This nanobody is set against a DUF2927 domain-containing protein from Bacteroidota. All structures here are predicted, and designs are ranked by a computational score, not by experiment.

Target: MKTFYYKLFALLFIVTLTFSSCSSDDSTEPDGMENPDENGLTDYQKDVVTYFKEVALGFEFGNASRITRKWNTDMKIFVDGTPSTALRDELDRIIAEINALTTDGFMIEIVQDQNESNYFIFFGSGNDYASIYPDQSSFVVNNWGLFSVFWNGNNELNGGHMYVDIVRANEAAQKHLLREELTQSLGLARDSSRYQDSIFQAAWTTTNEYATIDTDLIRLLYHPEMEIGLDDTTVETLLIAILTAP

Starting nanobody: EVQLVESGGGVVQPGGSLRLSCAASGFKFSYHFMHWVRQAPGKGPEWVSSIAPFQGNTLYADSVKGRFTISRDNSKNTLYLQMNSLRPEDTALYYCARTLDDQTGNIGDDAYFAYSSQGTLVTVSS

Co-folded model of the target and the binder:
């Protein structure tokens, strides 16, 4: 009955900089014609559908079914620990960016009364986080950011908590982890190696902005027509309908 | 060390009431989803009820809605289950549980729980 599921290793056992590689400056195709396929999708829109299915269906570890899950109530954040002013400003910036992308009525807000919250963000040491959530004690050793989200019997996200290490992580890493963990807690919970500049990149990065494709995934998951409980096939059908609507 | 200790079980007639308690220690009780799970003789575990952190929302299995009330006292680190209008089919060993907080999971009837091995026995018989 009890089962342990380990959190994502993809939050970087190894703090490595990506090599300065050759730029991905293969520009948009000079051959000029971006014809929709038989479903009416451009090449970019096909990439969005593929990436959505890779990132938004289930979780990196565990036995959670590979379906869409999203918040069906507002996320009400209580903040604890000792975030710097810069980190608190970054949280406000991320919240504003997400709220501008969601169109199904979902909103994120910070609340001052913990009894009104349904999401907890802790800024501190791993040991202090594990004193609140003891099952985290082994994970904080090798992870400077963690999140956990919970859903009800209708697969509606309705609670959770996350952590950003402010002792081991420098300010750039703290901003990156804050964006990554909060965004994944929306139901975009799988990592990918597909795009170097994506917030969902599996390798360690210091990305602190959304790539264009990241914003499209948030917009699609929190689109009024997006349903909870869709699998790979059914979500693809719905995404095509959303993307080709007038 | 995390501990959950149930009490308040006993023998009661059909239509009667009992209040179960669960004393929690070794973790920040108010920060956790808490649950009641029961196991009837010869059956597998059955989720009964859940309560969200702080003063959060409650959830009930259809079999107990309207008869059972889950509550928590965060100042005492204690979870409660008020059971009214008890029926013979409510006879079971009752466990309190917390959601595994290092994992993402369902807080309803197929959630992942951490619970004690002890429980408290409720027997409803004439």
């Amino acid at each position: 009955m009890k089962t342990f599921y380990y959190k994502l290793f993809a939050l970087l056992f190894i703090v490595t900089l990506t090599f300065s590689s050759c730029s991905s400056d293969d520009s948009t195709e000079p051959d000029g014609m971006e014809n929709p396929d038989e479903n009416g999708l451009t090449d970019y829109q096909k990439d969005v559908v593929t990436y959505f299915k890779e990132v938004a269906l289930g979780f990196e570890f565990g036995n959670a079914s590979r379906i869409t899950r999203k918040w069906n109530t507002d996320m009400k954040i209580f903040v604890d620990g000792t975030p710097s002013t810069a980190l608190r400003d970054e949280l406000d910036r991320i919240i504003a960016e997400i709220n501008a992308l969601t169109t199904d009525g979902f909103m994120i807000e910070i609340v001052q009364d913990q009894n009104e919250s349904n999401y907890f963000i802790f800024f501190g040491s791993g040991n202090d986080y594990a004193s609140i959530y003891p099952d985290q004690s082994s994970f904080v050793v090798n992870n400077w950011g963690l999140f956990s989200v919970f859903w009800n019997g209708n697969n509606e996200l309705n609670g959770g908590h996350m952590y950003v290490d402010i002792v081991r992580a420098n300010e750039a890493a703290q901003k990156h982890l804050l964006r990554e963990e909060l965004t994944q807690s929306l139901g975009l919970a799988r990592d990918s190696s597909r795009y170097q500049d994506s917030i969902f990149q599996a390798a360690w990065t210091t990305t602190n902005e959304y790539a264009t494709i990241d914003t499209d995934l948030i917009r699609l998951l929190y689109h009024p027509e997006m349903e909870i409980g869709l699998d790979d096939t059914t979500v693809e059908t719905l995404l095509i309908a959303i993307l080709t609507a007038p | 060390e995390v501990q959950l200790v149930e009490s308040g079980g006993g023998v009661v007639q059909p239509g009667g009431s009992l209040r179960l308690s669960c004393a929690a220690s070794g973790f920040k009780f108010s920060y956790h989803f808490m649950h009641w799970v029961r196991q009837a003789p010869g059956k597998g575990p059955e989720w009964v009820s859940s309560i969200a952190p702080f003063q959060g929302n409650t959830l009930y299995a259809d079999s107990v809605k309207g008869r059972f009330t889950i509550s928590r006292d965060n100042s005492k680190n204690t979870l409660y289950l008020q059971m009214n209008s008890l029926r013979p089919e409510d006879t079971a060993l009752y466990y309190c549980a917390r959601t595994l907080d290092d994992q993402t999971g369902n807080i309803g009837d197929d959630a992942y729980f951490a619970y004690s091995s002890q429980g408290t026995l409720v027997t409803v018989s004439s």

Positions count from 1 along these sequences, not by Kabat or IMGT.

The binder's CDR1 lies against a target helix: F27 packs on P134, K28 on I132, and Y31 among Q114, F120, I132 and Y133. Beside them, binder H32 hydrogen-bonds to the backbone of target I132. In CDR2, F54 and Q55 rest on the helix carrying target N115.

CDR3 links the first helix to a strand. At its base, binder R98 forms a salt bridge with target D135, although binder D101 and D102 bring like charges close to that same aspartate. Further along, binder G105 and I107 pair backbone to backbone with target V149 and W151, while F33, T99 and I107 gather around target F150.

## Trial 1: K28T, Q103E, T104G

This variant ranked about the same as the start. Binder T28 packs on target I132 as lysine did, and position 103 shifts from grazing target S148 and F150 to grazing the F61–N63 loop. G104 gives up threonine's packing and its hydrogen bond to the target V149 backbone. The edits may each be neutral, or their effects may cancel.

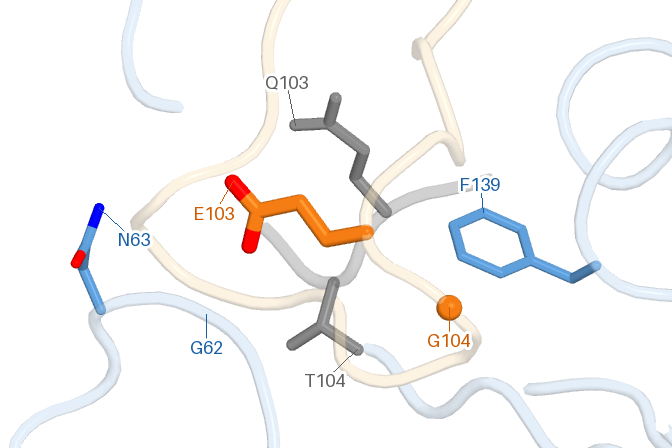
Q103E and T104G, with the old binder laid onto the new pose; in all close-ups, old side chains are gray, new ones orange and target residues blue. These views use one predicted model apiece and draw its polar contacts as dashes; the description keeps to bonds found in a majority of the models.

## Trial 2: H32V

H32V ranked far worse than the start. Histidine packed on target Y133 and hydrogen-bonded to the I132 backbone, whereas the valine variant has no confident pose. Valine is shorter and has no polar side-chain atoms, so it probably cannot replace a ring that both packs and bonds.

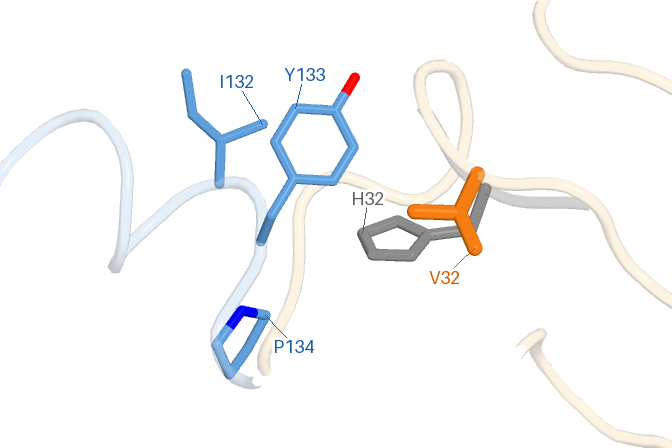
H32V with target I132, Y133 and P134.

## Trial 3: F33L

F33L ranked worse than the start. The binder's phenylalanine lay against target F150 and G159, and with leucine the complex is no longer placed confidently. Leucine is still hydrophobic, so the shortfall may lie in reach or shape: a short, branched side chain covers such a patch less well.

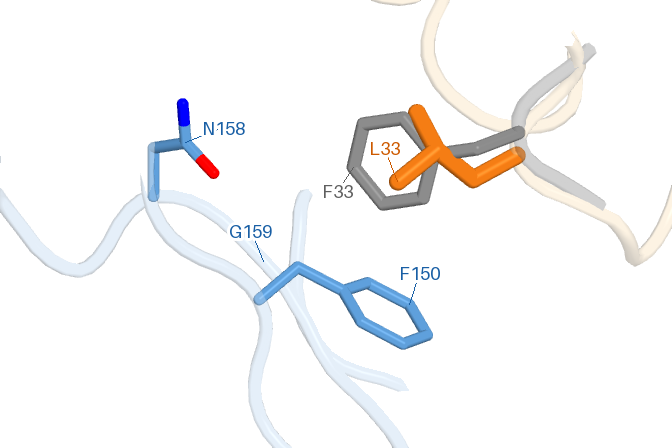
F33L with target F150, N158 and G159.

## Trial 4: K28T, D102I, F113L

This set ranked about level with the start. Binder T28 again packs on target I132. I102 removes a negative charge near target D135 but only brushes F139, and L113 grazes target Y5, where phenylalanine had no steady partner. The pose shifts: binder Y31 gains a hydrogen bond to target D80, while H32 loses its bond and I107 leaves target F150. Gains and losses may offset each other.

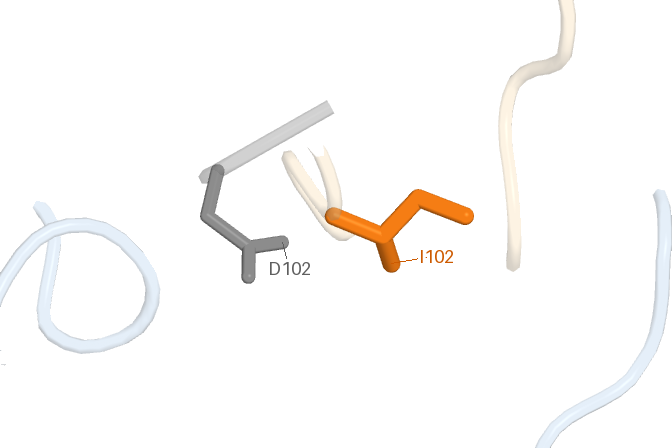
D102I, with the old binder laid onto the new pose and no target residue close enough to be drawn.

## Trial 5: K28L, L100S, Q103D

These edits ranked far below the start and gave no confident pose. Binder K28 had packed on target I132, while L100 and Q103 barely touched the target. Those modest contacts do not explain the fall, and no single edit can be blamed.

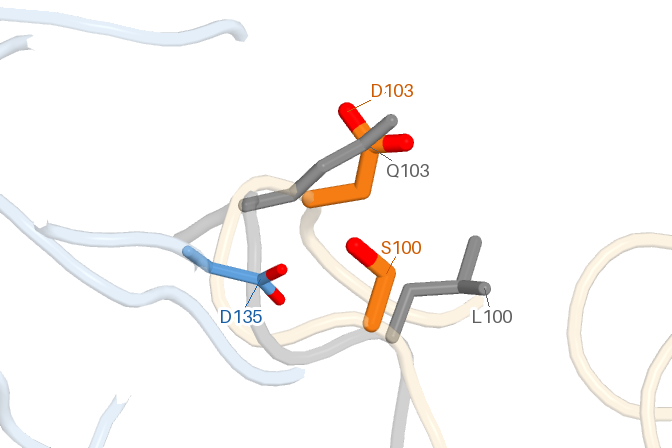
Q103D and L100S near target D135, with the old binder laid onto the new pose.

## Trial 6: L100D

L100D alone also ranked far below the start. Leucine only grazed target T3, D135 and F150, yet with aspartate no confident pose remains. The edit makes three consecutive binder aspartates near target D135, so repulsion is plausible. Since the serine variant also fell, leucine's hydrophobic bulk may help shape CDR3.

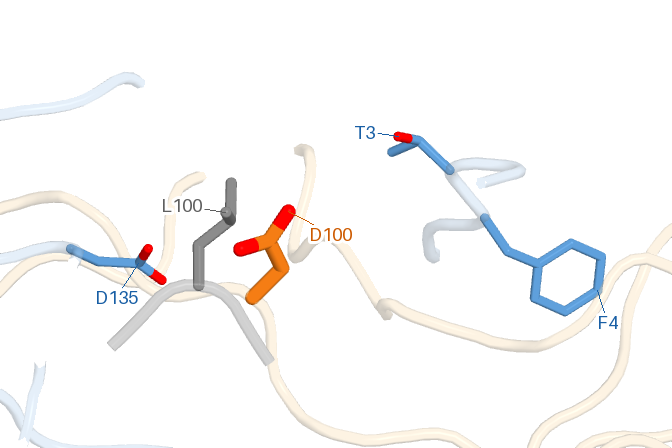
L100D with target T3, F4 and D135.

## Trial 7: D102G

D102G ranked about the same as the start. Aspartate packed on target D135, Q136 and F139, which glycine barely touches, and binder T104 also stops packing on target V149. Relief from the like charge may balance the lost packing. In either case, the aspartate appears dispensable.

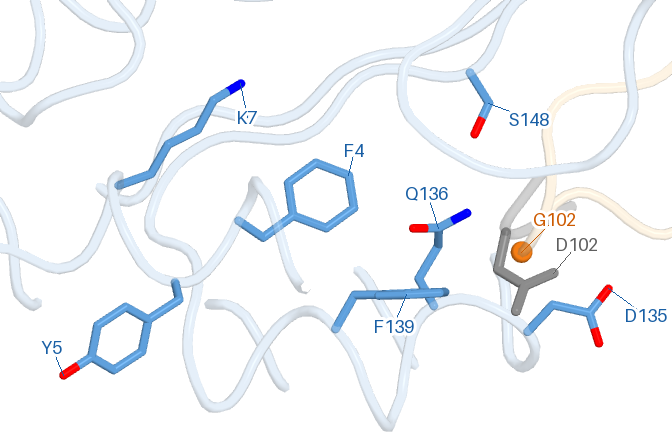
D102G with target F4, Y5, K7, D135, Q136, F139 and S148.

## Trial 8: R98A

R98A ranked far worse than the start. Alanine cannot make arginine's salt bridge to target D135, and the prediction finds no confident pose. With binder aspartates also crowding D135, this positive charge probably both anchors CDR3 and offsets local repulsion.

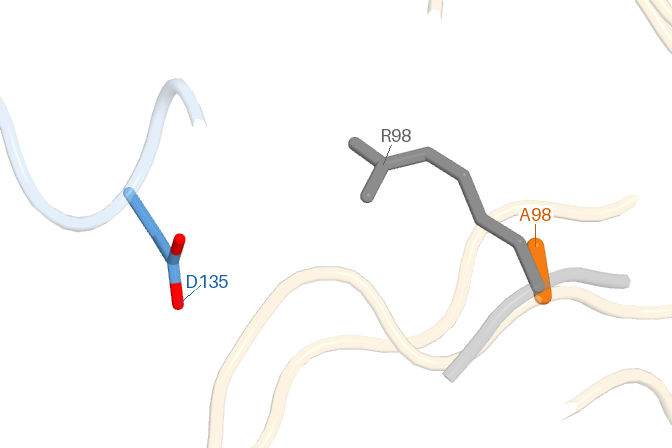
R98A with target D135.

## Trial 9: T104G

T104G alone ranked better than the start and became the running best. Threonine packed on target F59, V149 and W151 and hydrogen-bonded to the V149 backbone, while glycine merely grazes V149 and F150. These contacts do not explain the rise. Glycine allows backbone angles that threonine disfavors, which may help the loop settle against the strand. The accompanying edits in trial 1 may have masked this benefit.

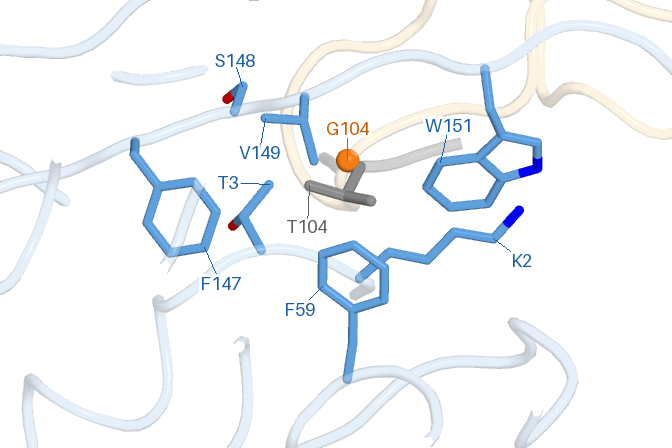
T104G with target K2, T3, F59, F147, S148, V149 and W151.

## Trial 10: Y31W, D102N, Q103F

This combination ranked far worse than the T104G design, with no confident pose. Binder Y31 had nestled among target Q114, F120, I132 and Y133, D102 had packed on target F139, and Q103 had no steady contact. Tryptophan may be too large for tyrosine's niche, but that edit was not tested alone.

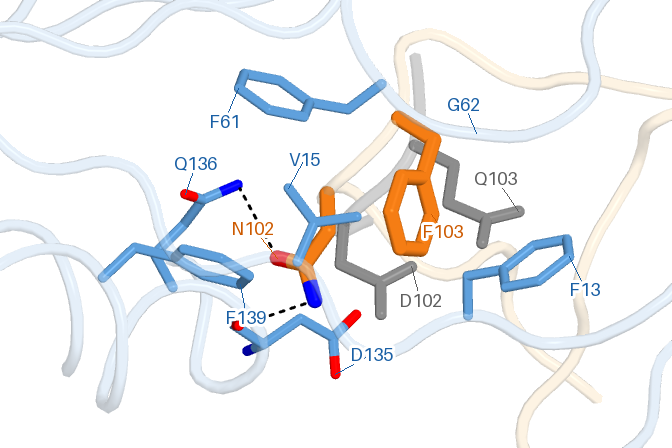
Q103F and D102N with target F13, V15, F61, G62, D135, Q136 and F139.

## Trial 11: Q55N

Q55N ranked far better than the T104G design and replaced it as the best. Glutamine by now barely touched target N115. Asparagine, one methylene shorter, hydrogen-bonds to the backbone of target S117, and binder D101 gains packing on target F150. The shorter polar side chain may fit better where this target helix gives way to a loop.

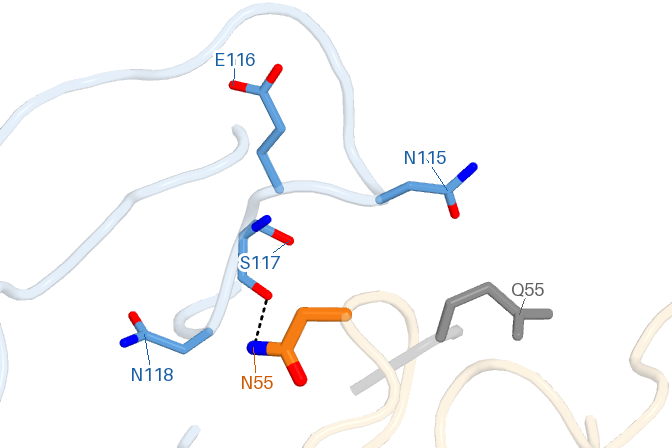
Q55N with target N115, E116, S117 and N118.

## Trial 12: F33R, D101E, Y112N

This variant ranked about level with the Q55N design. Binder R33 keeps the packing on target F150 but not G159, suggesting that a long side chain with a flat tip can partly replace the ring. E101 retains backbone hydrogen bonds to target D135 and Q136 and the bond to H161, but loses the side-chain bonds to Q136 and S148. It packs on target Y133 instead of D135 and F150.

Binder N112 packs on target K2, where tyrosine had no steady contact, and binder Y31 gains a backbone hydrogen bond to target Y133. These exchanges may roughly cancel.

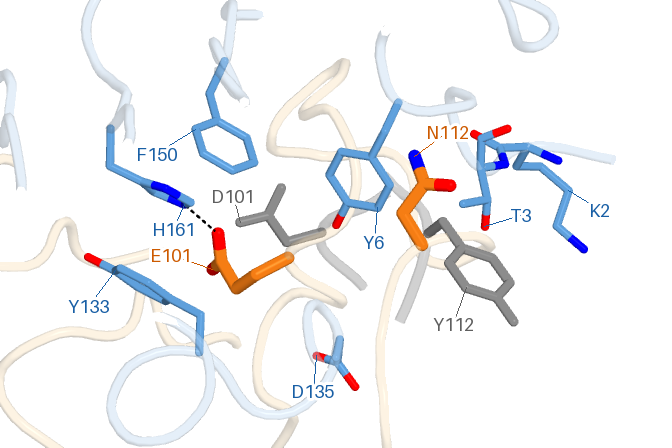
D101E and Y112N with target K2, T3, Y6, Y133, D135, F150 and H161.

## Trial 13: D101G, Q103D, G104L

These edits ranked far worse than the Q55N design. Binder D101 had bonded to target D135, Q136, S148 and H161, whereas glycine makes no steady contact. Position 103 leaves target F61 to graze K2 and F4, and L104 packs on target Y5 instead of skimming the strand.

The pose shifts, costing binder G105 its pairing with target V149, I107 its packing on F150, and D102 its packing on F139. Losing the D101 network is a plausible cause, but the new charge at 103 or bulk at 104 could also displace the loop.

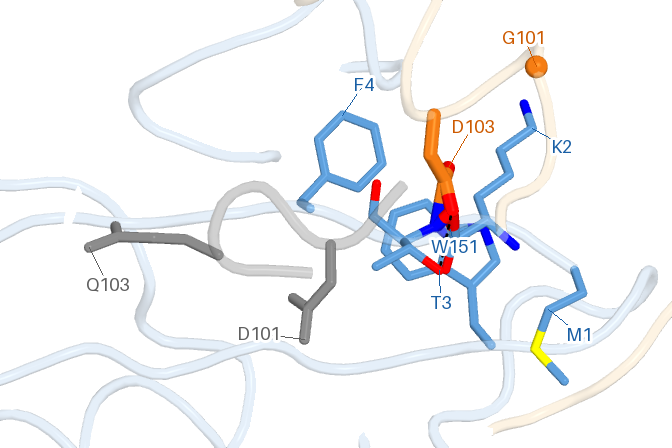
Q103D and D101G with target M1, K2, T3, F4 and W151, the old binder laid onto the new pose.

## Trial 14: N55D, D102I, G108T

This set ranked far better than the Q55N design and became the best. Binder I102 packs on target F61, a good hydrophobic match, where aspartate had packed on F139. Glycine 108 barely touched target W151, but threonine packs on N152 and hydrogen-bonds to the G153 backbone. D55 only grazes target N115–N118, so the S117 bond is not required for a high rank.

Elsewhere, binder F27 gains packing on target P134, F54 on F120 and Y112 on W151, while binder L59 leaves target N152. No edit can take sole credit, and D102I also appeared in the level-ranked trial 4.

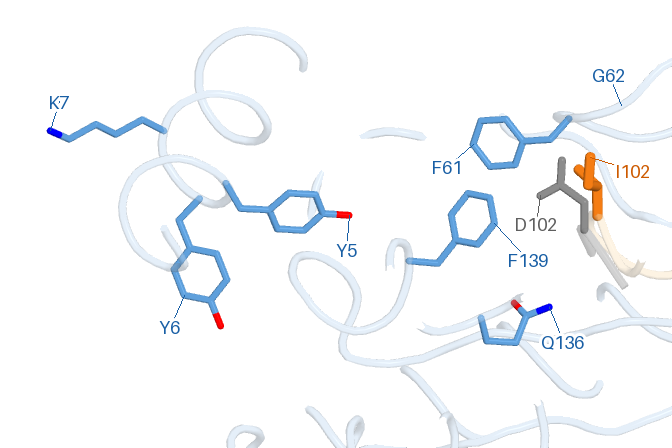
D102I with target Y5, Y6, K7, F61, G62, Q136 and F139.

## What this target favors

The overall best is the trial 14 design, carrying Q55D, D102I, T104G and G108T. It ranked far above the start, and its predicted interface is confident.

Final nanobody: EVQLVESGGGVVQPGGSLRLSCAASGFKFSYHFMHWVRQAPGKGPEWVSSIAPFDGNTLYADSVKGRFTISRDNSKNTLYLQMNSLRPEDTALYYCARTLDIQGGNITDDAYFAYSSQGTLVTVSS

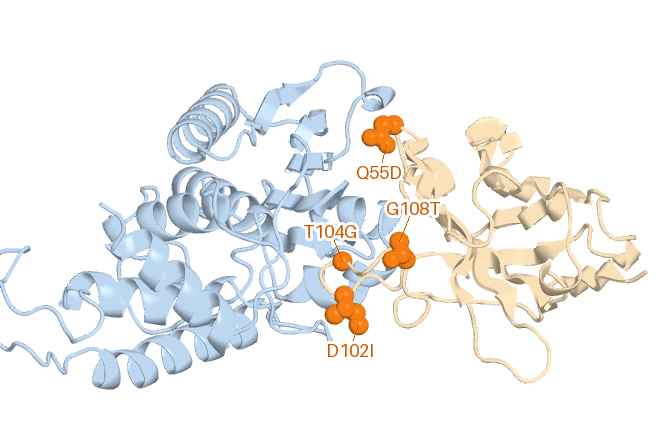
The whole final complex, target pale blue and binder pale orange, with side chains that differ from the start as orange spheres.

At the target's I132–Q136 helix, the predictions favor binder H32 for packing and hydrogen bonding, R98 to pair with D135, and an acidic residue at 101 to reach target H161. Binder Y31 and F54 supply aromatic packing on target F120. Against target F150, position 33 seems to need a side chain with reach, such as phenylalanine or arginine.

Along the target strand, they favor glycine at binder 104, with G105 and I107 pairing to the backbone. In the best design, T108 extends this contact, hydrophobic I102 meets target F61, and Q103 bonds to the backbones of target E60, F61 and V149. A short polar residue suits binder 55.

The predictions disfavor valine at binder 32, leucine at 33, alanine at 98 and aspartate at 100. Tryptophan at 31, serine at 100, glycine at 101, aspartate or phenylalanine at 103 and leucine at 104 also deserve caution, though they appeared only in combinations.